Side-chain replacements in a minibinder against a Rikenellaceae thioredoxin domain-containing protein

The target is a thioredoxin domain-containing protein from Rikenellaceae.

Target sequence: MKQLFVIIFATLVLPLTTQAQNVIVGDKTPDMHVRKWLMDTEPSEAEYSCLLFFHSRSHLCQQALTSLKRHISNYGDRLNLTIITKEAYEQAGVALTEHLKERIGVAFDDNGKTFRYFGVKFIPFCVITHKKRVVWCGNGALLNDETMSKIITTK

Starting binder sequence: DEIERLLRYGQEVQREERGDEDLEELLERVLELYREDEEMRRQFQASLEEFREQFGPDSEEYRAAAVQNAIVSIRNAKFLQ

The two are predicted to dock like this:
């Protein structure tokens, strides 16, 4: 009976997950079709890029952002961050301005295309790439120092 | 438990959809990590609770989020090992 419940759960979820594959480690990242950047400012290029799929009213998103800002500080010019949100520019832009830095930008995905292209099903969802290949993705609140040190290797 | 069921199901989904190589040994290591590391389990459960609050526990959105969280957890372990 417990085995049957698992099978029923799997059947109910399969159509949703099979319709949209999420990005996983090893994939080339989809193109970003961001139409608007906060203050028309993109983050400076870096060896590693982090995308954070974000909503300002999510406590876990705020925790993830705090951690990533520390990682940006720790890794210098080797890591940049793009905060991506479906929130309207007019709703979230002022509050997000405080996060802008040379290697931190904010992109508005008002039509949800970028969220859909990456197959994002939860936030905070984080995708870290090296030369446009995914090297880590998942819950952004889990990116502690140990994990980051394994992702961003010494040259 | 719920985390282990999700991890097993996430692997099955990946095998069915992507035709990935056999990841059975990887799944076994990931399951052991989650049994041994209380902080990893706590973080996974905290994510599931946030999904329940955001989407509702019986929603398709919750189920998709829970499965994606499991899938990425397995794949990250392969990369970092």
């Amino acid at each position: 009976m417990k085995q049957l419940f698992v099978i029923i759960f799997a059947t109910l979820v399969l159509p949703l997950t099979t319709q949209a594959q999420n990005v996983i480690v090893g994939d080339k990242t989809p193109d970003m079709h961001v139409r608007k950047w906060l203050m028309d400012t993109e983050p400076s290029e870096a060896e590693y890029s982090c995308l954070l799929f974000f909503h300002s009213r999510s406590h876990l998103c705020q925790q993830a952002l705090t951690s990533l800002k520390r990682h940006i500080s720790n890794y210098g010019d080797r890591l940049n961050l793009t905060i991506i949100t479906k929130e309207a520019y007019e709703q979230a832009g002022v509050a997000l301005t405080e996060h802008l830095k040379e290697r931190i930008g904010v992109a508005f995905d008002d039509n949800g295309k970028t969220f859909r292209y990456f197959g994002v099903k939860f936030i905070p969802f984080c995708v870290i790439t090296h030369k446009k290949r995914v090297v880590w993705c998942g819950n952004g609140a889990l990116l502690n120092d140990e994990t980051m040190s394994k992702i961003i290797t010494t040259k | 438990d719920e985390i282990e069921r999700l991890l097993r199901y996430g692997q099955e989904v990946q095998r069915e959809e992507r035709g990935d190589e056999d990841l059975e040994e990887l799944l076994e290591r990931v399951l052991e990590l989650y049994r041994e590391d209380e902080e990893m389990r706590r973080q996974f459960q905290a994510s599931l609770e946030e999904f329940r609050e955001q989407f509702g526990p019986d929603s398709e959105e919750y189920r998709a989020a829970a499965v994606q969280n499991a899938i990425v957890s397995i794949r990250n372990a392969k990369f970092l090992q």

Every structure and every effect on binding described here is predicted by computation, not measured.

Q: Binder residue R18 sits in a loop and rests against target I24. What does the replacement R18L do?

A: It is predicted to be deleterious. Leucine finds no lasting contact, although binder R75 now meets target Q21. Arginine's long side chain probably supplies a reach that leucine lacks.

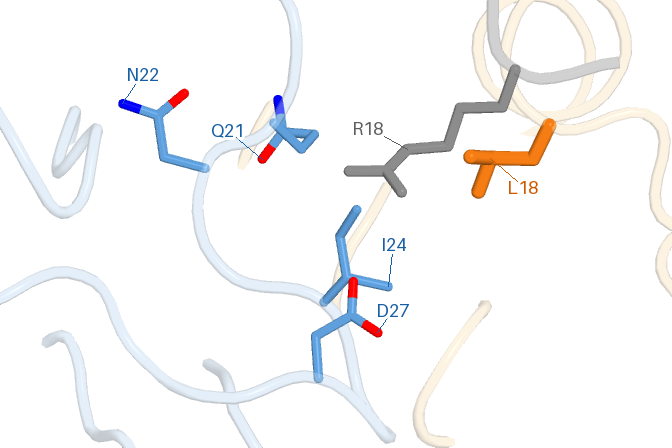
R18L near target Q21, N22 and I24, with the old side chain in gray, the new one in orange and target residues in blue. Each close-up shows one of several predicted models, with close polar atoms joined by dashes; some don't hold up in repeat predictions, and the text doesn't count them.

Q: In binder helix 4, N69 touches target F122, while V72 lies against target F125, C137 and G138. How does N69F/V72E fare?

A: This variant is a much poorer predicted binder. It docks differently, with F69 on target L60 and E72 beside target H59 and L60. A charge may be unwelcome in valine's nonpolar site, but the two replacements cannot be judged separately.

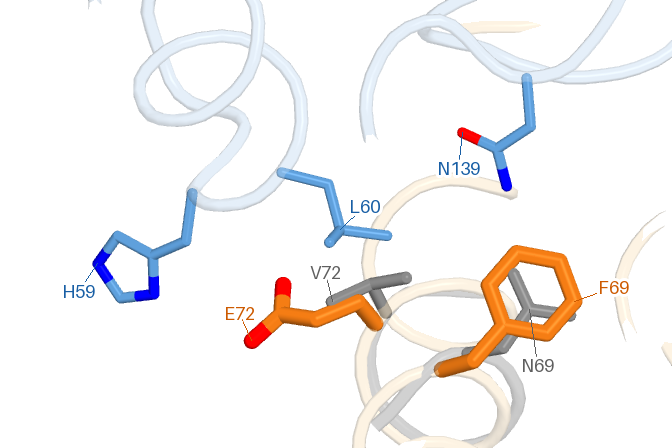
N69F/V72E with target H59, L60 and N139, the old binder superimposed on the new pose.

Q: E50, in binder helix 3, leans on target L60, and binder N69 on target F122. What follows from E50K/N69G?

A: The pair is expected to reduce affinity greatly, and no reliable bound arrangement emerges. One replacement reverses a charge, while the other removes a side chain and may loosen helix 4. Either could contribute.

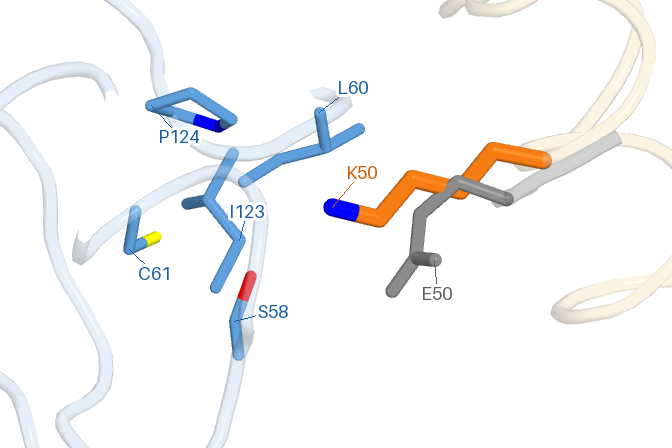
E50K near target S58, L60 and I123, with the variant placed in the earlier design's pose.

Q: Binder V13, in helix 1, has no stable target contact. N76, in helix 4, touches target W136 and hydrogen-bonds to the backbone of target C137. What about V13M/N76I?

A: The result is a poorer predicted binder. M13 stays out of contact, and I76 meets target W136 and L142 without the hydrogen bond. The binder shifts, bringing its M40 to target L142 and its L80 backbone into a hydrogen bond with target K150. The lost bond may outweigh these gains, though this variant does not isolate it.

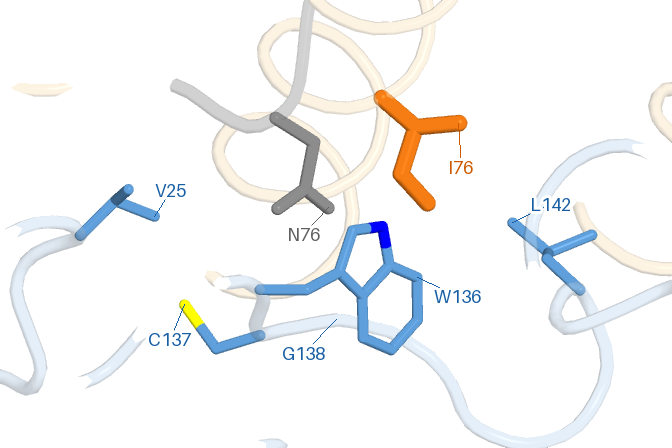
N76I beside target W136, C137 and L142.

Q: F51, in binder helix 3, sits against target F122. What happens when F51Y adds a hydroxyl to the ring?

A: It is predicted to be strongly deleterious. Y51 keeps the contact with F122 and even hydrogen-bonds to the backbone of target I123, so the contacts do not explain the result. One possibility is that burying the hydroxyl costs more than its bond repays.

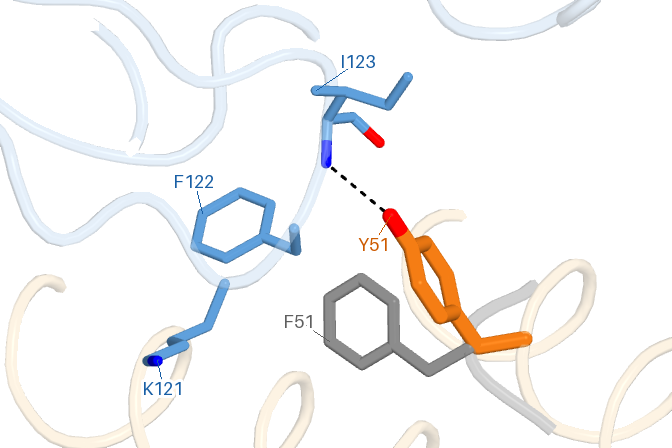
F51Y with target K121, F122 and I123.

Q: Suppose binder E50, which touches target L60, becomes aromatic. How does E50F compare?

A: Reduced affinity is expected. F50 lies against target H55, S58 and I123, and binder Q43 and F51 pick up target A141 and I123, respectively. However, binder S47 loses its hydrogen bond to target N139, and binder Q68 leaves target F125. The ring seems to gain its packing at the expense of existing interactions.

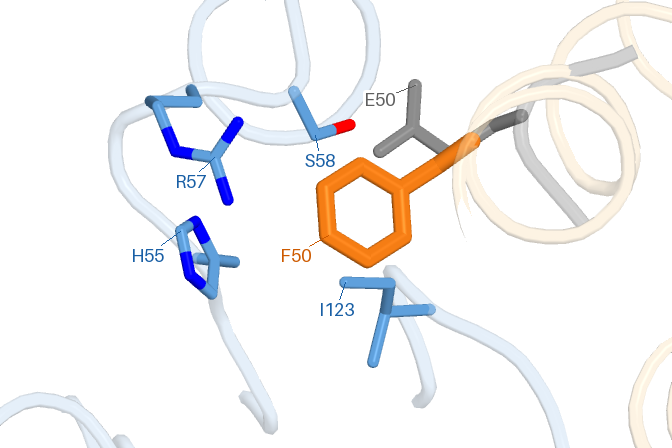
E50F among target H55, S58 and I123, with the old binder overlaid on the new pose.

Q: Near the end of binder helix 4, F79 only grazes target V135. What is the effect of F79L?

A: The variant is a poorer predicted binder. L79 reaches target W136 and I151 as the binder moves. These contacts offer no clear explanation, though the smaller side chain may fit only in a less favorable overall position.

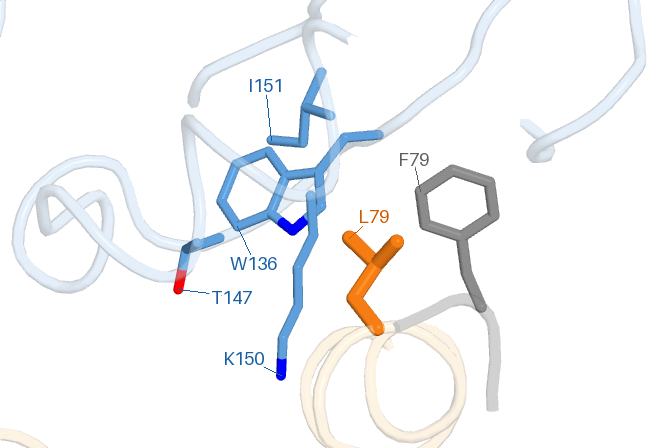
F79L with target W136, T147, K150 and I151, the old binder aligned to the new pose.

Q: S47, in binder helix 3, hydrogen-bonds to target N139. What does S47T change?

A: It is predicted to be neutral, and the starting sequence remains the best design so far. T47 makes the same bond, and binder Q68 adds a contact with target V120. The shared hydroxyl is probably what matters, with room left for a methyl group.

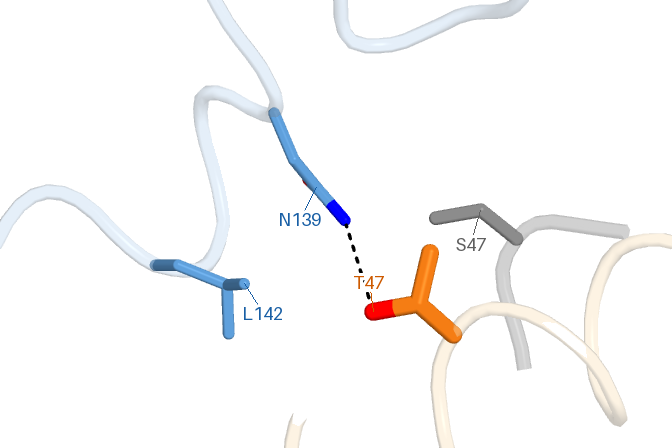
S47T next to target N139 and L142.

Q: Binder loop residue E17 brushes target T17 and T18, while binder N76 contacts target W136 and bonds to the C137 backbone. Where does E17L/N76Y lead?

A: Together they are expected to reduce affinity. L17 has no persistent partner. Y76 touches target W136 and T147 and hydrogen-bonds to the latter, while a shift brings binder M40 onto target L142. Losing the C137 bond is again a plausible cause, although E17L may share responsibility.

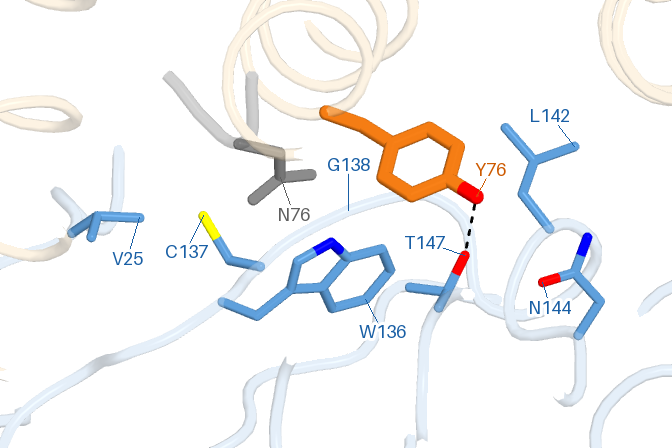
N76Y near target W136, C137 and T147.

Q: Binder E50 lies on target L60. What does E50K do alone, with binder N69 left in place?

A: It is predicted to be highly deleterious. The binder can no longer be placed with confidence, so this replacement is disruptive even without N69G. Taken with E50F, that suggests the target surface around L60 prefers glutamate's carboxylate to either a ring or a positive charge.

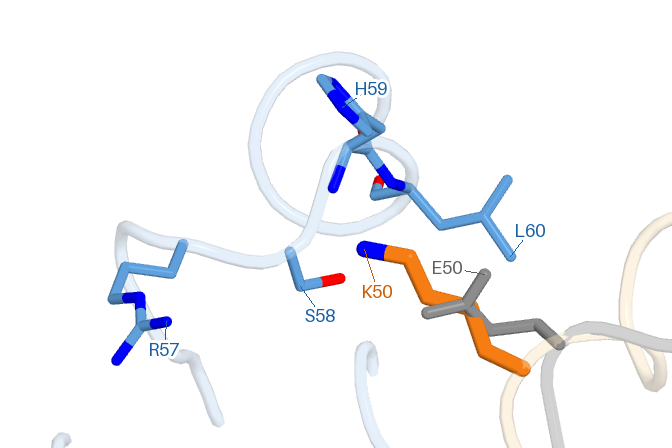
E50K by target R57, S58, H59 and L60, with the variant superimposed on the earlier design's pose.

Q: E61, in binder helix 4, makes no consistent contact with the target. How does E61F turn out?

A: It gives a far poorer predicted binder. F61 makes no consistent contact either, yet the binder shifts and its Q68 loses target F125. The cause is presumably indirect, perhaps the loss of a negative charge or the exposure of a hydrophobic ring.

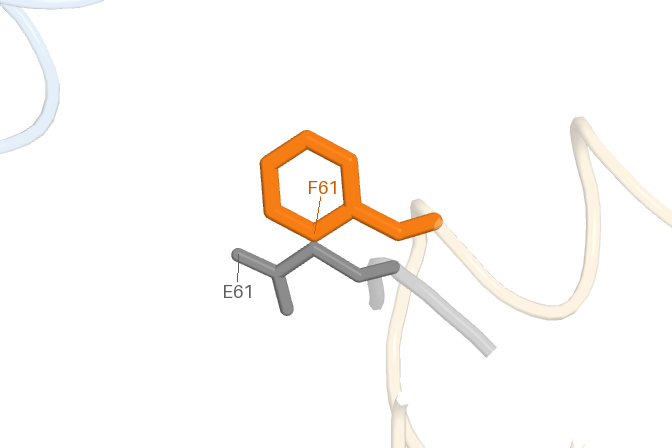
E61F with the old binder overlaid on the new pose and no target residue near enough to draw.

Q: L6, in binder helix 1, scarcely reaches target F9, and A64, in helix 4, sits against target K121. What comes of L6F/A64L?

A: This combination is predicted to be deleterious. F6 has no regular target contact, and L64 still meets K121. The added bulk appears to bring no new partner, but the contacts do not reveal which replacement is responsible.

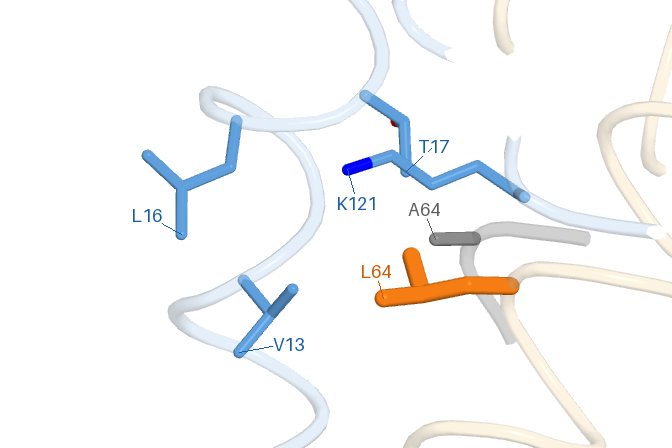
A64L with target V13, L16, T17 and K121.

Q: Binder N76 rests on target W136 and bonds to the backbone of target C137. What does N76I do without V13M?

A: On its own it is expected to reduce affinity. I76 retains W136, but the bond disappears and the binder moves. Every variant at this position loses that bond, which suggests that asparagine's amide helps hold helix 4 in register with the target strand.

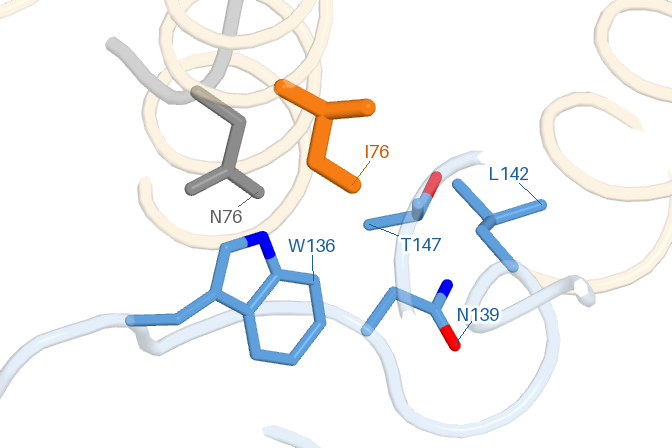
N76I near target W136, N139 and L142, the old binder fitted onto the new pose.

Q: In binder helix 4, E61 has no settled target partner and R63 touches target F9. What is the verdict on E61K/R63L?

A: The variant is a much poorer predicted binder, with no dependable docking position. The replacements are not separated here, but E61F also removes this glutamate, so its negative charge may matter even without direct contact.

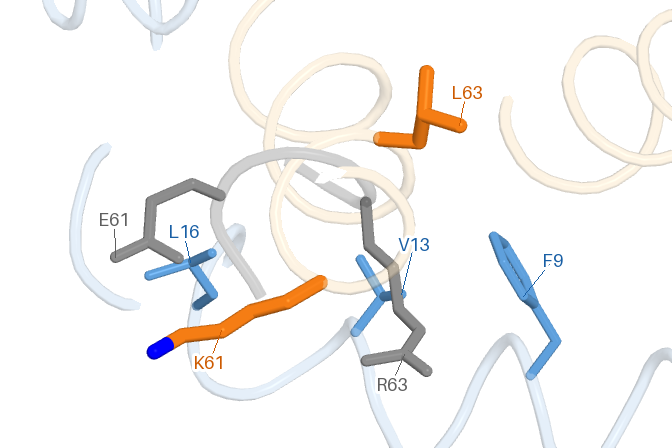
E61K/R63L with target F9, V13 and L16, the variant set into the earlier design's pose.

Q: A65, in binder helix 4, lies against the ring of target F122. What if A65F puts another ring there?

A: A large reduction in affinity is expected, and the modelled complex has no trustworthy arrangement. Alanine probably lets the helix approach F122 closely, leaving too little space for phenylalanine.

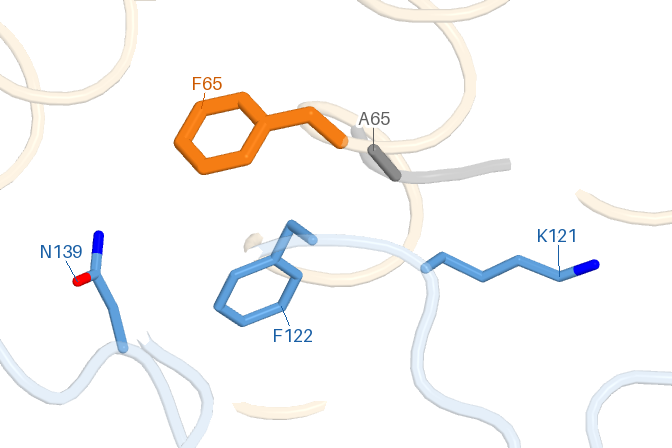
A65F beside target K121, F122 and N139.

Q: Q54, in binder helix 3, makes only glancing contact with target I123. How does Q54F fare?

A: It is predicted to be beneficial, and this variant becomes the best design so far. F54 settles against target H55 and I123, and binder M40 gains target L142. The ring likely covers a partly nonpolar surface that glutamine leaves largely unused.

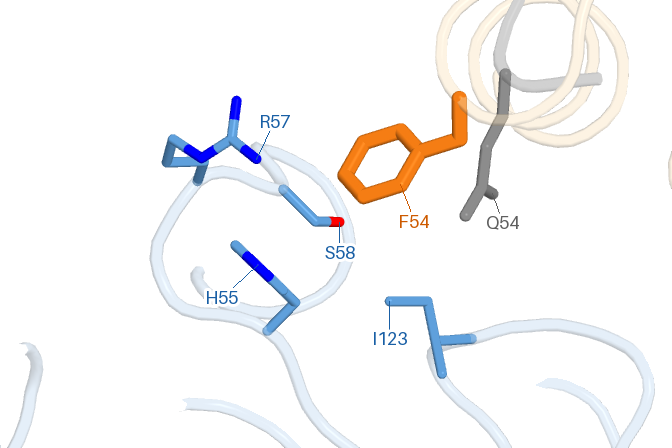
Q54F with target H55, R57, S58 and I123.

Q: With Q54F in place, V72 in binder helix 4 contacts target F122 and G138. What does V72Y do?

A: It yields a better predicted binder and is carried forward with Q54F. Y72 spreads over target F125, C137 and G138 and hydrogen-bonds to the backbone of target V23. Binder I71 gains target Q21, while binder N76 gives up a hydrogen bond to target W136. Tyrosine seems to suit the site because its ring covers nonpolar surface while its hydroxyl reaches a polar partner beyond.

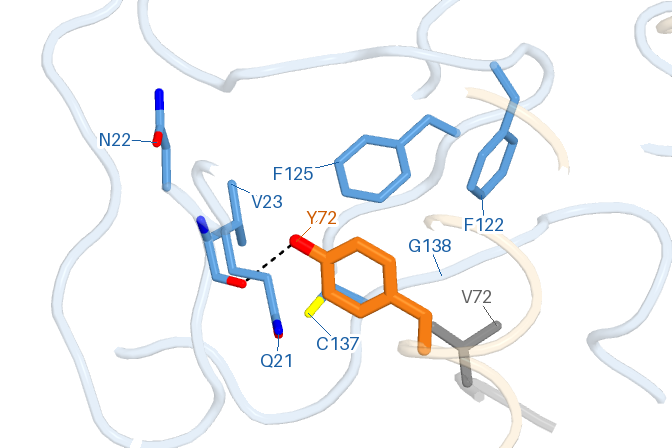
V72Y among target V23, F122, F125, C137 and G138.

Q: In the Q54F/V72Y binder, G10 in helix 1 has no sustained target contact, and M40 in helix 3 touches target L142 and N144. What results from G10A/M40I?

A: The pair is expected to enhance affinity, and both replacements are kept. A10 remains out of contact, and I40 retains only L142. The binder shifts so that its L80 touches target T147 and bonds through its backbone to target K150. Binder F79 loses its own backbone bond to K150, and binder F54 leaves target I123. Alanine may steady helix 1, or isoleucine may fit L142 more snugly, but neither can be credited alone.

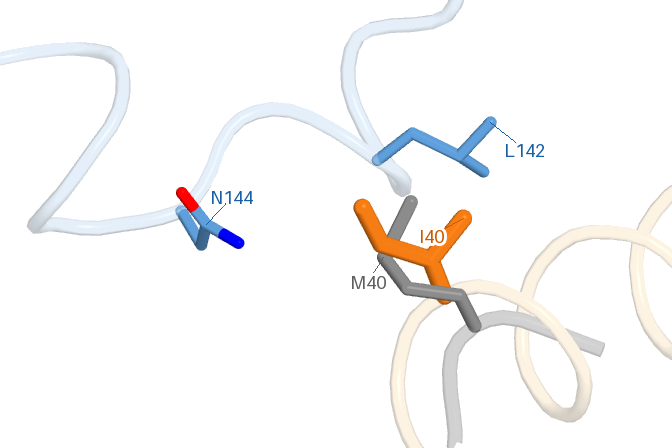
M40I next to target L142 and N144.

The best design overall carries G10A/M40I/Q54F/V72Y. It is a far better predicted binder than the starting design, and its interface is modelled with confidence.

Final binder sequence: DEIERLLRYAQEVQREERGDEDLEELLERVLELYREDEEIRRQFQASLEEFREFFGPDSEEYRAAAVQNAIYSIRNAKFLQ

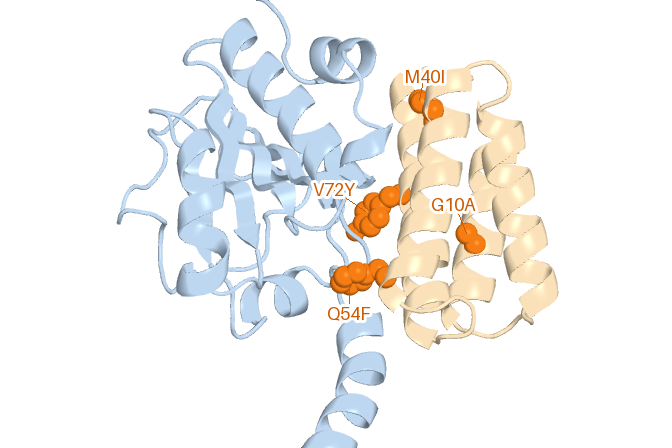
The whole final complex, with the target in pale blue, the binder in pale orange and side chains that differ from the start as orange spheres.

What, then, does this target want from a binder? The predictions favor an interface carried by helices 3 and 4, with binder F51, A65, Q68, N69 and Y72 gathered around target F122. They favor phenylalanine at 51, a small side chain at 65, and a tyrosine at 72 that both covers nonpolar surface and bonds to the target backbone. An aromatic ring is also favored at 54, although it has no firm contact in the final model. Hydrophobic side chains extend the interface: binder I40 and F44 meet target L142, binder F79 lies on target W136, T147, K150 and I151, and binder L80 joins it at T147.

The predictions also favor keeping particular polar groups. In the final model, binder E50 hydrogen-bonds to target S58 and the backbone of H59 and L60. A small hydroxyl side chain at binder position 47 bonds to target N139, as does binder N69. The amide of binder Q68 engages the target backbone at G119 and K121, and that of binder N76 does so at C137.

The changes to avoid, on these predictions, are a positive charge or a ring at binder position 50, a hydroxyl on the ring at 51, bulk at 65, and trading the amide at 76 for more packing. They also argue against leucine at 18 or 79, and against giving up the glutamate at 61, even though it has no steady partner on the target.